# Reading an antibody interface, mutation by mutation

The target is a bacterial N-acetyltransferase domain-containing protein, and the binder is an antibody Fv with a heavy chain (HC) and a light chain (LC).

Target sequence: MQTIITTARQSFMLRKAKAQDLPDVLDIFDGVVEWLVSIGNAQQWGEVPWSTSARQIDRVSEALALPDAWVVETQDGSVCAAIVMGDAMPYVPLAAQPECYVRLLIVKRGQQYKGIGRQLLAFADQQAKEKGIHHLRLDCYAGGNGNLVKFYQSCGYQSTLSFNDEGWSGQVLERNLG

Starting design: VH: QVQLQQSDAELVKPGASVKISCKASGYPFIYLRIHWAKQKPEQGLEWIGYIKAAKDNTKYNEKFKGKATLTADKSSSTAYMQLNSLTSEDSAVYFCKRGTLAHWGQGTTLTVSS VL: DIQMTQSPASLSVSVGETVTITCRASENIYDYLAWYQQKQGKSPQLLVYAADDLFDGVPSRFSGSGSGTQYSLKINSLQSEDFGSYYCQHYDEDSSTFGGGTRLEIK

Here is the predicted structure of the unmutated complex.
């Protein structure tokens, strides 16, 4: 299944993830780590590239192997974003109702990629609706200026549970579809 | 503590080349970009390019292609910028910086004396 | 190629006043804009990134705003240590463009 998504600057192809996408997806994480460090934030994802960490490589590889893992391709075939839906993370309390949990959402840094995250969350809504699911959840880093929480709120998510995992500040958010 | 220590001021003649160094400490040097910028009082700041030392990935501002060459020495955690065929227009303060925005070196003043 | 037009080029003000500096981009830059302060003889220091995100440790009297092609840096209740030069920067993953700068001088 392939779908075209469009930002103000260009169009992209959304497709199912493949195992061979792992290096490209890790490169996206590495670029975000570099960006976070450049703004003084080593708290969210450290300051060492994830592509040099066996643990982080395994976590991303396992996420991309899930049935509902998707990547966004540029016109030249490189991967610039990924989204993975599935069951809630083990550290998040069980939902009282059927849900679609966004386990991973990552977008390459750059002006040409602005807006892809919002469109991927809209895609998650559509995938949930096709399965008869009307409740979505996710969690994100809640520290710094709260920019990730604000982003998800702007996409129709509401904050529910805050948590702290050994100093890592986290926020669970949820969205109900009508 | 992240530190970027640049080499001392240089006084050189037109037509020569110069190599400015930027020694990094306090972070994993080879994995993060080192950017370079030029500052003249009349022209403000200009981005020159970057190097990412792990695979020697470079990117240059088109204006500085052929003028600047960016290299790095992984073992000494030092980035270098070589400027070729110097003219008085190359007289400026040159900065290195870690990443896109924060953590600048102290600057290296280059004077090209005719 | 994106061009940044910064204004004013210089500004003479007193301690305690409110100052606004503007940058206009030749096209939409999607909030990929930073502001720097530079004291004479020193390197630039980051104040704001992503148009309105205050860098850690920067006093709250500094704020960024704007979107699209027009962006501003505001300094409320100017302090004596705020005099110097200010630069905006459009940044992208593979390139960077600076505004021409604003010299903020004591009246």
């Amino acid at each position: 299944m392939q779908t075209i998504i469009t930002t103000a600057r260009q169009s992209f192809m959304l497709r199912k993830a493949k195992a061979q996408d792992l290096p490209d997806v890790l490169d996206i994480f590495d670029g975000v780590v570099e960006w976070l460090v450049s703004i003084g934030n080593a708290q969210q994802w450290g300051e060492v590239p994830w592509s040099t960490s066996a643990r982080q490589i395994d976590r991303v590889s396992e996420a991309l192997a899930l049935p509902d893992a998707w990547v966004v391709e540029t016109q030249d075939g490189s991967v610039c974003a990924a989204i993975v839906m599935g069951d809630a993370m083990p550290y998040v309390p069980l939902a009282a109702q059927p849900e679609c949990y966004v386990r991973l959402l990552i977008v390459k840094r750059g002006q040409q990629y602005k807006g892809i995250g919002r469109q991927l969350l809209a895609f998650a809504d559509q995938q949930a609706k096709e399965k008869g699911i009307h409740h979505l959840r996710l969690d994100c880093y809640a520290g710094g200026n709260g920019n990730l929480v604000k982003f998800y709120q702007s996409c129709g998510y509401q904050s529910t549970l805050s948590f702290n995992d050994e100093g890592w500040s986290g926020q669970v958010l949820e969205r109900n579809l009508g | 503590q992240v530190q970027l220590q640049q080499s001392d001021a240089e006084l050189v003649k037109p037509g020569a080349s110069v190599k400015i160094s930027c020694k990094a400490s306090g972070y994993p040097f080879i994995y993060l970009r080192i950017h370079w910028a030029k500052q003249k009082p009349e022209q403000g700041l200009e981005w020159i390019g970057y190097i990412k030392a792990a695979k020697d990935n470079t990117k240059y501002n088109e204006k500085f292609k052929g003028k600047a060459t960016l290299t790095a020495d992984k073992s000494s955690s030092t980035a270098y910028m070589q400027l070729n065929s110097l003219t008085s227009e190359d007289s400026a303060v040159y900065f290195c910086k870690r990443g896109t925005l924060a953590h600048w070196g102290q600057g290296t003043t280059l004077t090209v004396s005719s | 190629d994106i061009q940044m037009t910064q204004s004013p080029a210089s500004l003479s003000v007193s301690v305690g006043e409110t100052v606004t500096i503007t940058c206009r981009a030749s096209e939409n830059i999607y909030d990929y804009l930073a502001w720097y302060q530079q004291k004479q003889g020193k390197s630039p220091q980051l104040l704001v990134y992503a148009a309105d995100d205050l860098f850690d440790g920067v006093p709250s009297r500094f704020s960024g705003s704007g979107s699209g092609t027009q962006y501003s840096l505001k300094i409320n209740s100017l302090q004596s240590e705020d005099f110097g030069s200010y630069y905006c920067q459009h940044y992208d993953e593979d390139s960077s463009t600076f505004g021409g700068g604003t010299r903020l001088e004591i009246k």

On the target, the site includes a helical stretch from Glu34 to Ile39, a loop from Arg109 to Lys114, and residues such as Arg9, Pro49 and Asn147. Numbering runs sequentially along each chain, and residues without HC or LC belong to the target. Every verdict on binding comes from a predicted interface, so structures and outcomes alike are computed, not measured.

## HC Ala102Leu

HC Ala102, in CDR-H3, makes a backbone-to-backbone hydrogen bond with Ser38. True or false: leucine here would outperform the starting design.

False, it is predicted to underperform. The mutant cannot be placed reliably on the target. Such a close backbone approach may leave little room for a larger side chain.

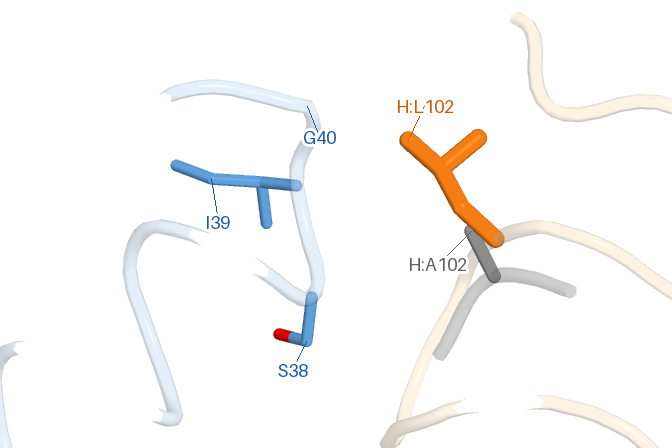
HC Ala102Leu beside Ser38, Ile39 and Gly40, with the old side chain gray, the new one orange and target residues blue. In every panel, a dashed line is a polar contact in that particular model; the description keeps to bonds found in a majority of the models.

## LC Phe55Ala

LC Phe55, in CDR-L2, rests against Ile39 and Gly40. Is trimming it to alanine a gain or a loss?

Seemingly a loss, by the prediction. No dependable binding arrangement emerges, probably because a methyl group cannot cover this nonpolar patch as the ring does.

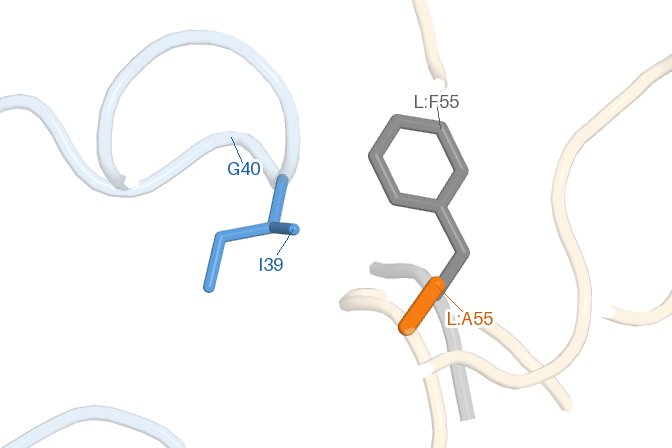
LC Phe55Ala near Ile39 and Gly40.

## LC Asp92His

LC Asp92, in CDR-L3, only grazes Gly110, Gln111 and Gln112. Is histidine harmful or helpful?

Harmful, the model suggests, and the mutant's placement is uncertain. Those faint contacts explain little, though a small acid may suit this positively charged neighborhood.

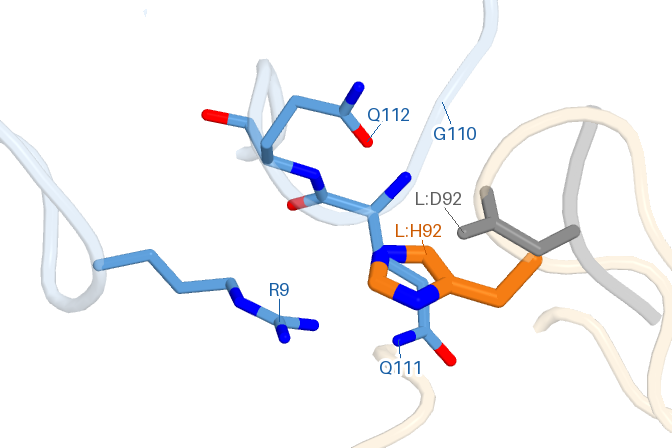
LC Asp92His, laid onto the earlier design's pose, near Arg9, Gly110, Gln111 and Gln112.

## LC Tyr32Asp

LC Tyr32, in CDR-L1, lies against Gly110 and Gln111 and hydrogen-bonds to the Gly110 backbone. Should you worry that aspartate might wreck binding?

No, predicted binding improves greatly, and this becomes the best design so far. LC Asp32 forms a salt bridge with Lys114. Nearby, LC Ile29 gains a backbone hydrogen bond to Gln111, while LC Tyr30 loses its own to Lys114. A short acid appears to complement this basic loop better than the ring does.

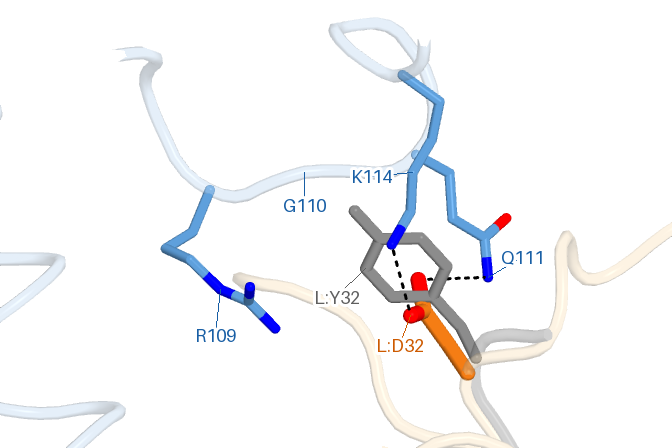
LC Tyr32Asp near Arg109, Gly110, Gln111 and Lys114.

## LC Asp92Leu

In the design carrying LC Asp32, LC Asp92 sits against Gln111. Would leucine at LC 92 disrupt binding?

Yes, computed binding weakens. Leucine hardly reaches Gln111, and CDR-L1 loses both the Lys114 salt bridge and its backbone bond to Gln111. A new salt bridge from HC Lys52 to Glu34 does not compensate. LC Asp92 may help keep the neighboring loop seated.

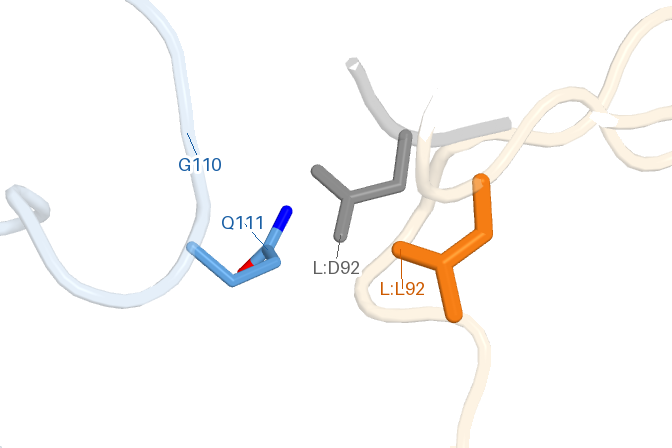
LC Asp92Leu beside Gly110 and Gln111.

## LC Asp32Glu

LC Asp32 pairs with Lys114, and glutamate carries the same charge one carbon farther out. True or false: this mutant would outperform the best design so far.

False, it is predicted to fall far behind. Glutamate bridges to both Arg109 and Lys114 and touches Gln111, but LC Tyr30 loses its packing with Lys114, as does LC Asp92 with Gln111. The extra length may displace these neighbors, so added salt bridges need not mean a better fit.

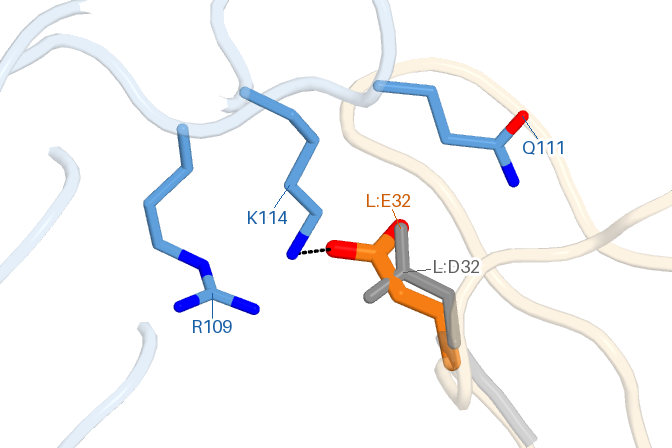
LC Asp32Glu among Arg109, Gln111 and Lys114.

## LC Asp92Trp

LC Asp92 still lies against Gln111. Would you call tryptophan here a gain or a loss?

A large predicted loss, with no trustworthy placement on the target. The bulky, uncharged indole probably fits poorly against this polar loop.

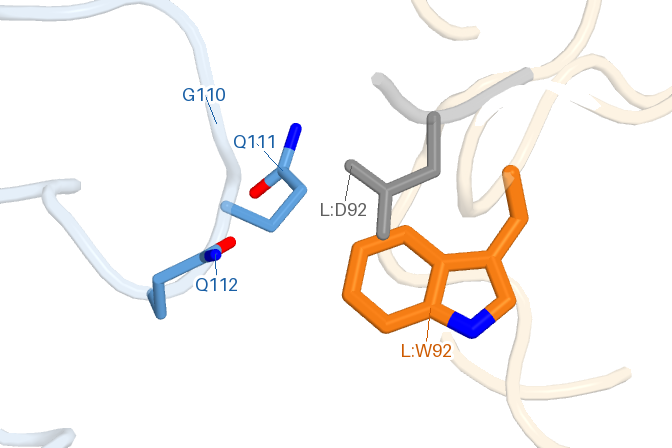
LC Asp92Trp near Gly110, Gln111 and Gln112.

## HC Leu32Gly

HC Leu32, in CDR-H1, leans on Glu34. Is removing its side chain harmful or helpful?

Neither, apparently: predicted binding is about the same, and leucine stays. Glycine scarcely contacts Glu34, which suggests that leucine's packing contributes little.

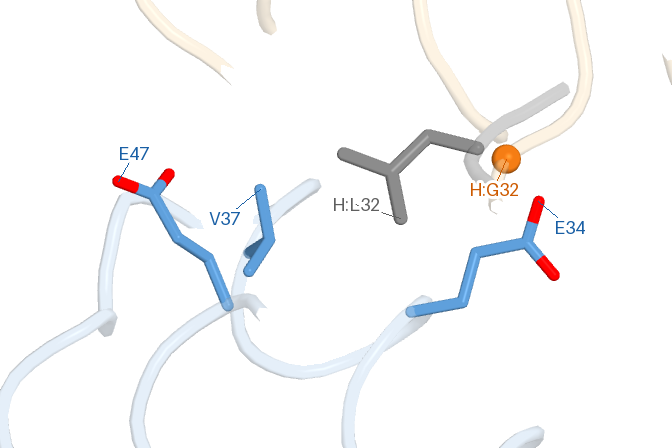
HC Leu32Gly near Glu34, Val37 and Glu47.

## LC Asp32Leu

Leucine is roughly the shape of LC Asp32, the partner of Lys114, but has no charge. Is there cause to worry about this swap?

Yes, binding is predicted to worsen sharply, and the model finds no convincing complex. Leucine cannot form the salt bridge. Taken with the glutamate mutant, this suggests the position needs both negative charge and short reach.

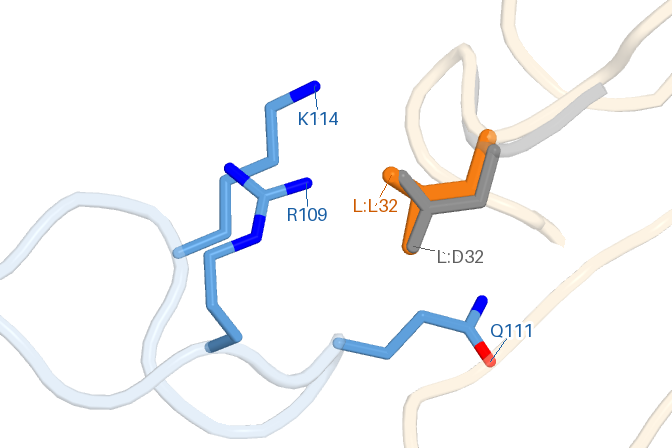
LC Asp32Leu near Arg109, Gln111 and Lys114.

## HC Arg33Glu

HC Arg33, in CDR-H1, holds Glu34 through a salt bridge, packing and a backbone hydrogen bond. Would glutamate disrupt binding?

Yes, modelled binding declines. The backbone bond and packing survive, but like charges now face each other. HC Lys52 picks up a salt bridge with Glu34, and LC Asp92 loses touch with Gln111. Losing arginine's charge pairing is the likely cost.

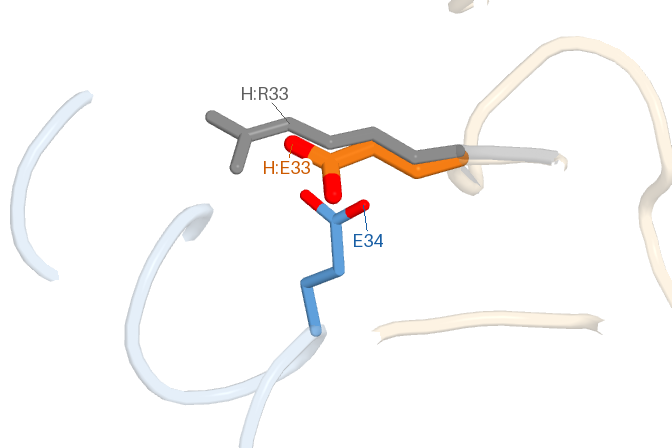
HC Arg33Glu beside Glu34.

## HC Leu32Phe

HC Leu32 makes its contact with Glu34. True or false: phenylalanine would outperform it.

True, the mutant is predicted to bind better and becomes the best design so far. The ring keeps the Glu34 contact and reaches Val37, while HC Thr100 gains packing against Trp35. Since glycine changes little, the benefit probably comes from covering nonpolar surface that leucine misses.

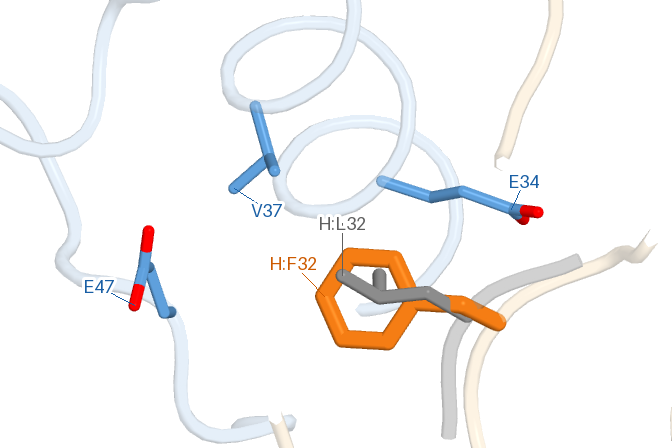
HC Leu32Phe near Glu34, Val37 and Glu47.

## LC Tyr91Ser

LC Tyr91, in CDR-L3, packs against Trp35. With HC Phe32 now in place, is serine at LC 91 a gain or a loss?

A loss, according to the model. Serine makes no lasting target contact, and LC His90 loses its hydrogen bond to Gln111, although LC Asp92 now touches Gly110. A hydroxyl alone seems a poor substitute for a ring beside tryptophan.

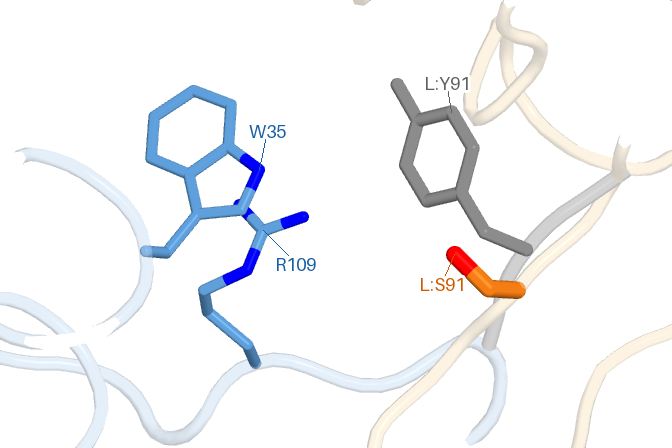
LC Tyr91Ser near Trp35 and Arg109.

## HC Arg33Leu

HC Arg33 remains paired with Glu34. Is a neutral leucine harmful or helpful?

Very harmful, in the prediction. The backbone bond and packing persist, but the salt bridge goes. New contacts, HC Lys55 with Asp27 and LC Tyr49 with Trp35, do not make up for it. Both replacements point to arginine's charge, though the contacts do not clearly explain why leucine costs more than glutamate.

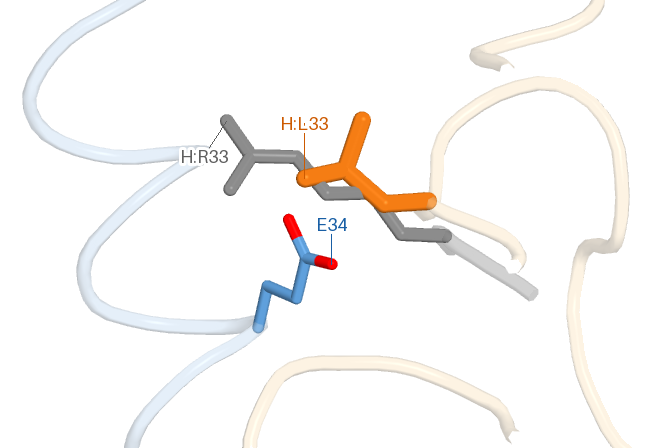
HC Arg33Leu beside Glu34.

## LC Asp92Tyr

In the best design so far, LC Asp92 touches Gln111 and hydrogen-bonds to its backbone. Should you worry about putting tyrosine here?

Yes, predicted binding drops steeply. Tyrosine still touches Gln111 and hydrogen-bonds to Arg9, and other contacts appear, including a salt bridge from HC Arg98 to Glu47. However, LC Asp32 loses its salt bridge to Lys114, and LC Ile29 and LC His90 lose their bonds to Gln111. Like leucine, tyrosine seems to unsettle the surrounding network.

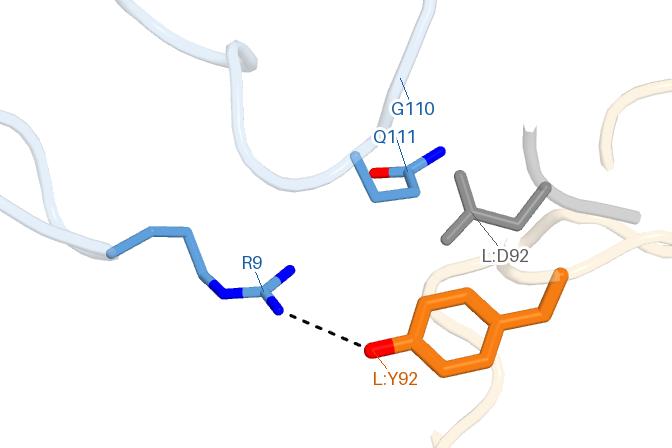
LC Asp92Tyr near Arg9, Gly110 and Gln111.

## HC Phe29Ile

HC Phe29, in CDR-H1, has no persistent contact with the target. Would isoleucine disrupt binding?

No, it enhances predicted binding and is kept. Isoleucine makes no lasting contact either, but HC Tyr31 trades Thr52 for Val48, HC Phe32 reaches Val33, and LC Tyr30 hydrogen-bonds to Arg9. The effect is presumably indirect, perhaps through the way CDR-H1 sits.

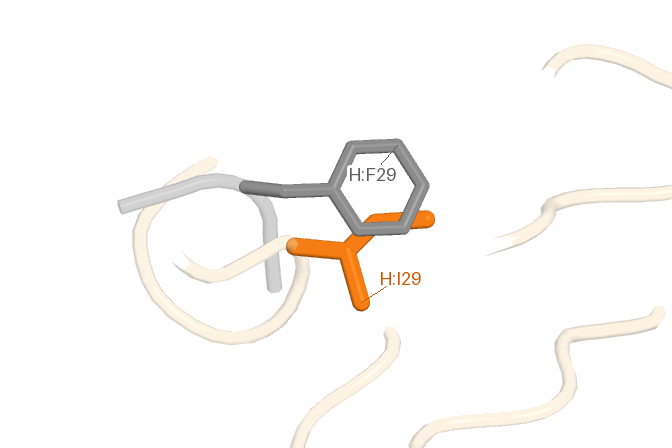
HC Phe29Ile, with no target residue close enough to be drawn.

## What this target wants

The best design overall combines LC Tyr32Asp, HC Leu32Phe and HC Phe29Ile. It is predicted to bind far better than the starting design, with a confidently modelled interface.

Final design: VH: QVQLQQSDAELVKPGASVKISCKASGYPIIYFRIHWAKQKPEQGLEWIGYIKAAKDNTKYNEKFKGKATLTADKSSSTAYMQLNSLTSEDSAVYFCKRGTLAHWGQGTTLTVSS VL: DIQMTQSPASLSVSVGETVTITCRASENIYDDLAWYQQKQGKSPQLLVYAADDLFDGVPSRFSGSGSGTQYSLKINSLQSEDFGSYYCQHYDEDSSTFGGGTRLEIK

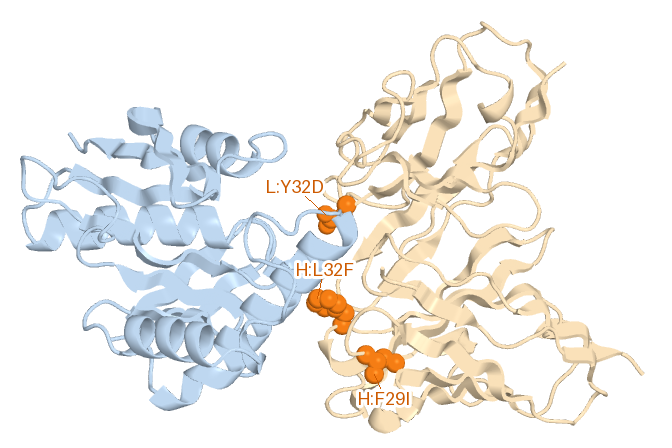
The final complex, with the target pale blue, the binder pale orange and side chains that differ from the start as orange spheres.

Along the target's basic loop, the predictions favor short acids: LC Asp32 opposite Lys114 and LC Asp92 against Gln111. On the helix, they favor a positive HC Arg33 opposite Glu34 and aromatic rings over nonpolar surface, with HC Phe32 on Val33 and Val37, LC Tyr91 on Trp35, and LC Phe55 on Ile39. They also prefer a small HC Ala102 where the backbone meets Ser38, and isoleucine over phenylalanine at HC 29, behind the contact surface.

The predictions argue against lengthening or neutralizing LC Asp32, putting larger uncharged residues at LC 92, removing the positive charge at HC 33, enlarging HC 102, or trimming the rings at LC 55 and LC 91. A new contact deserves caution whenever it comes at the expense of the network around Gln111 and Lys114.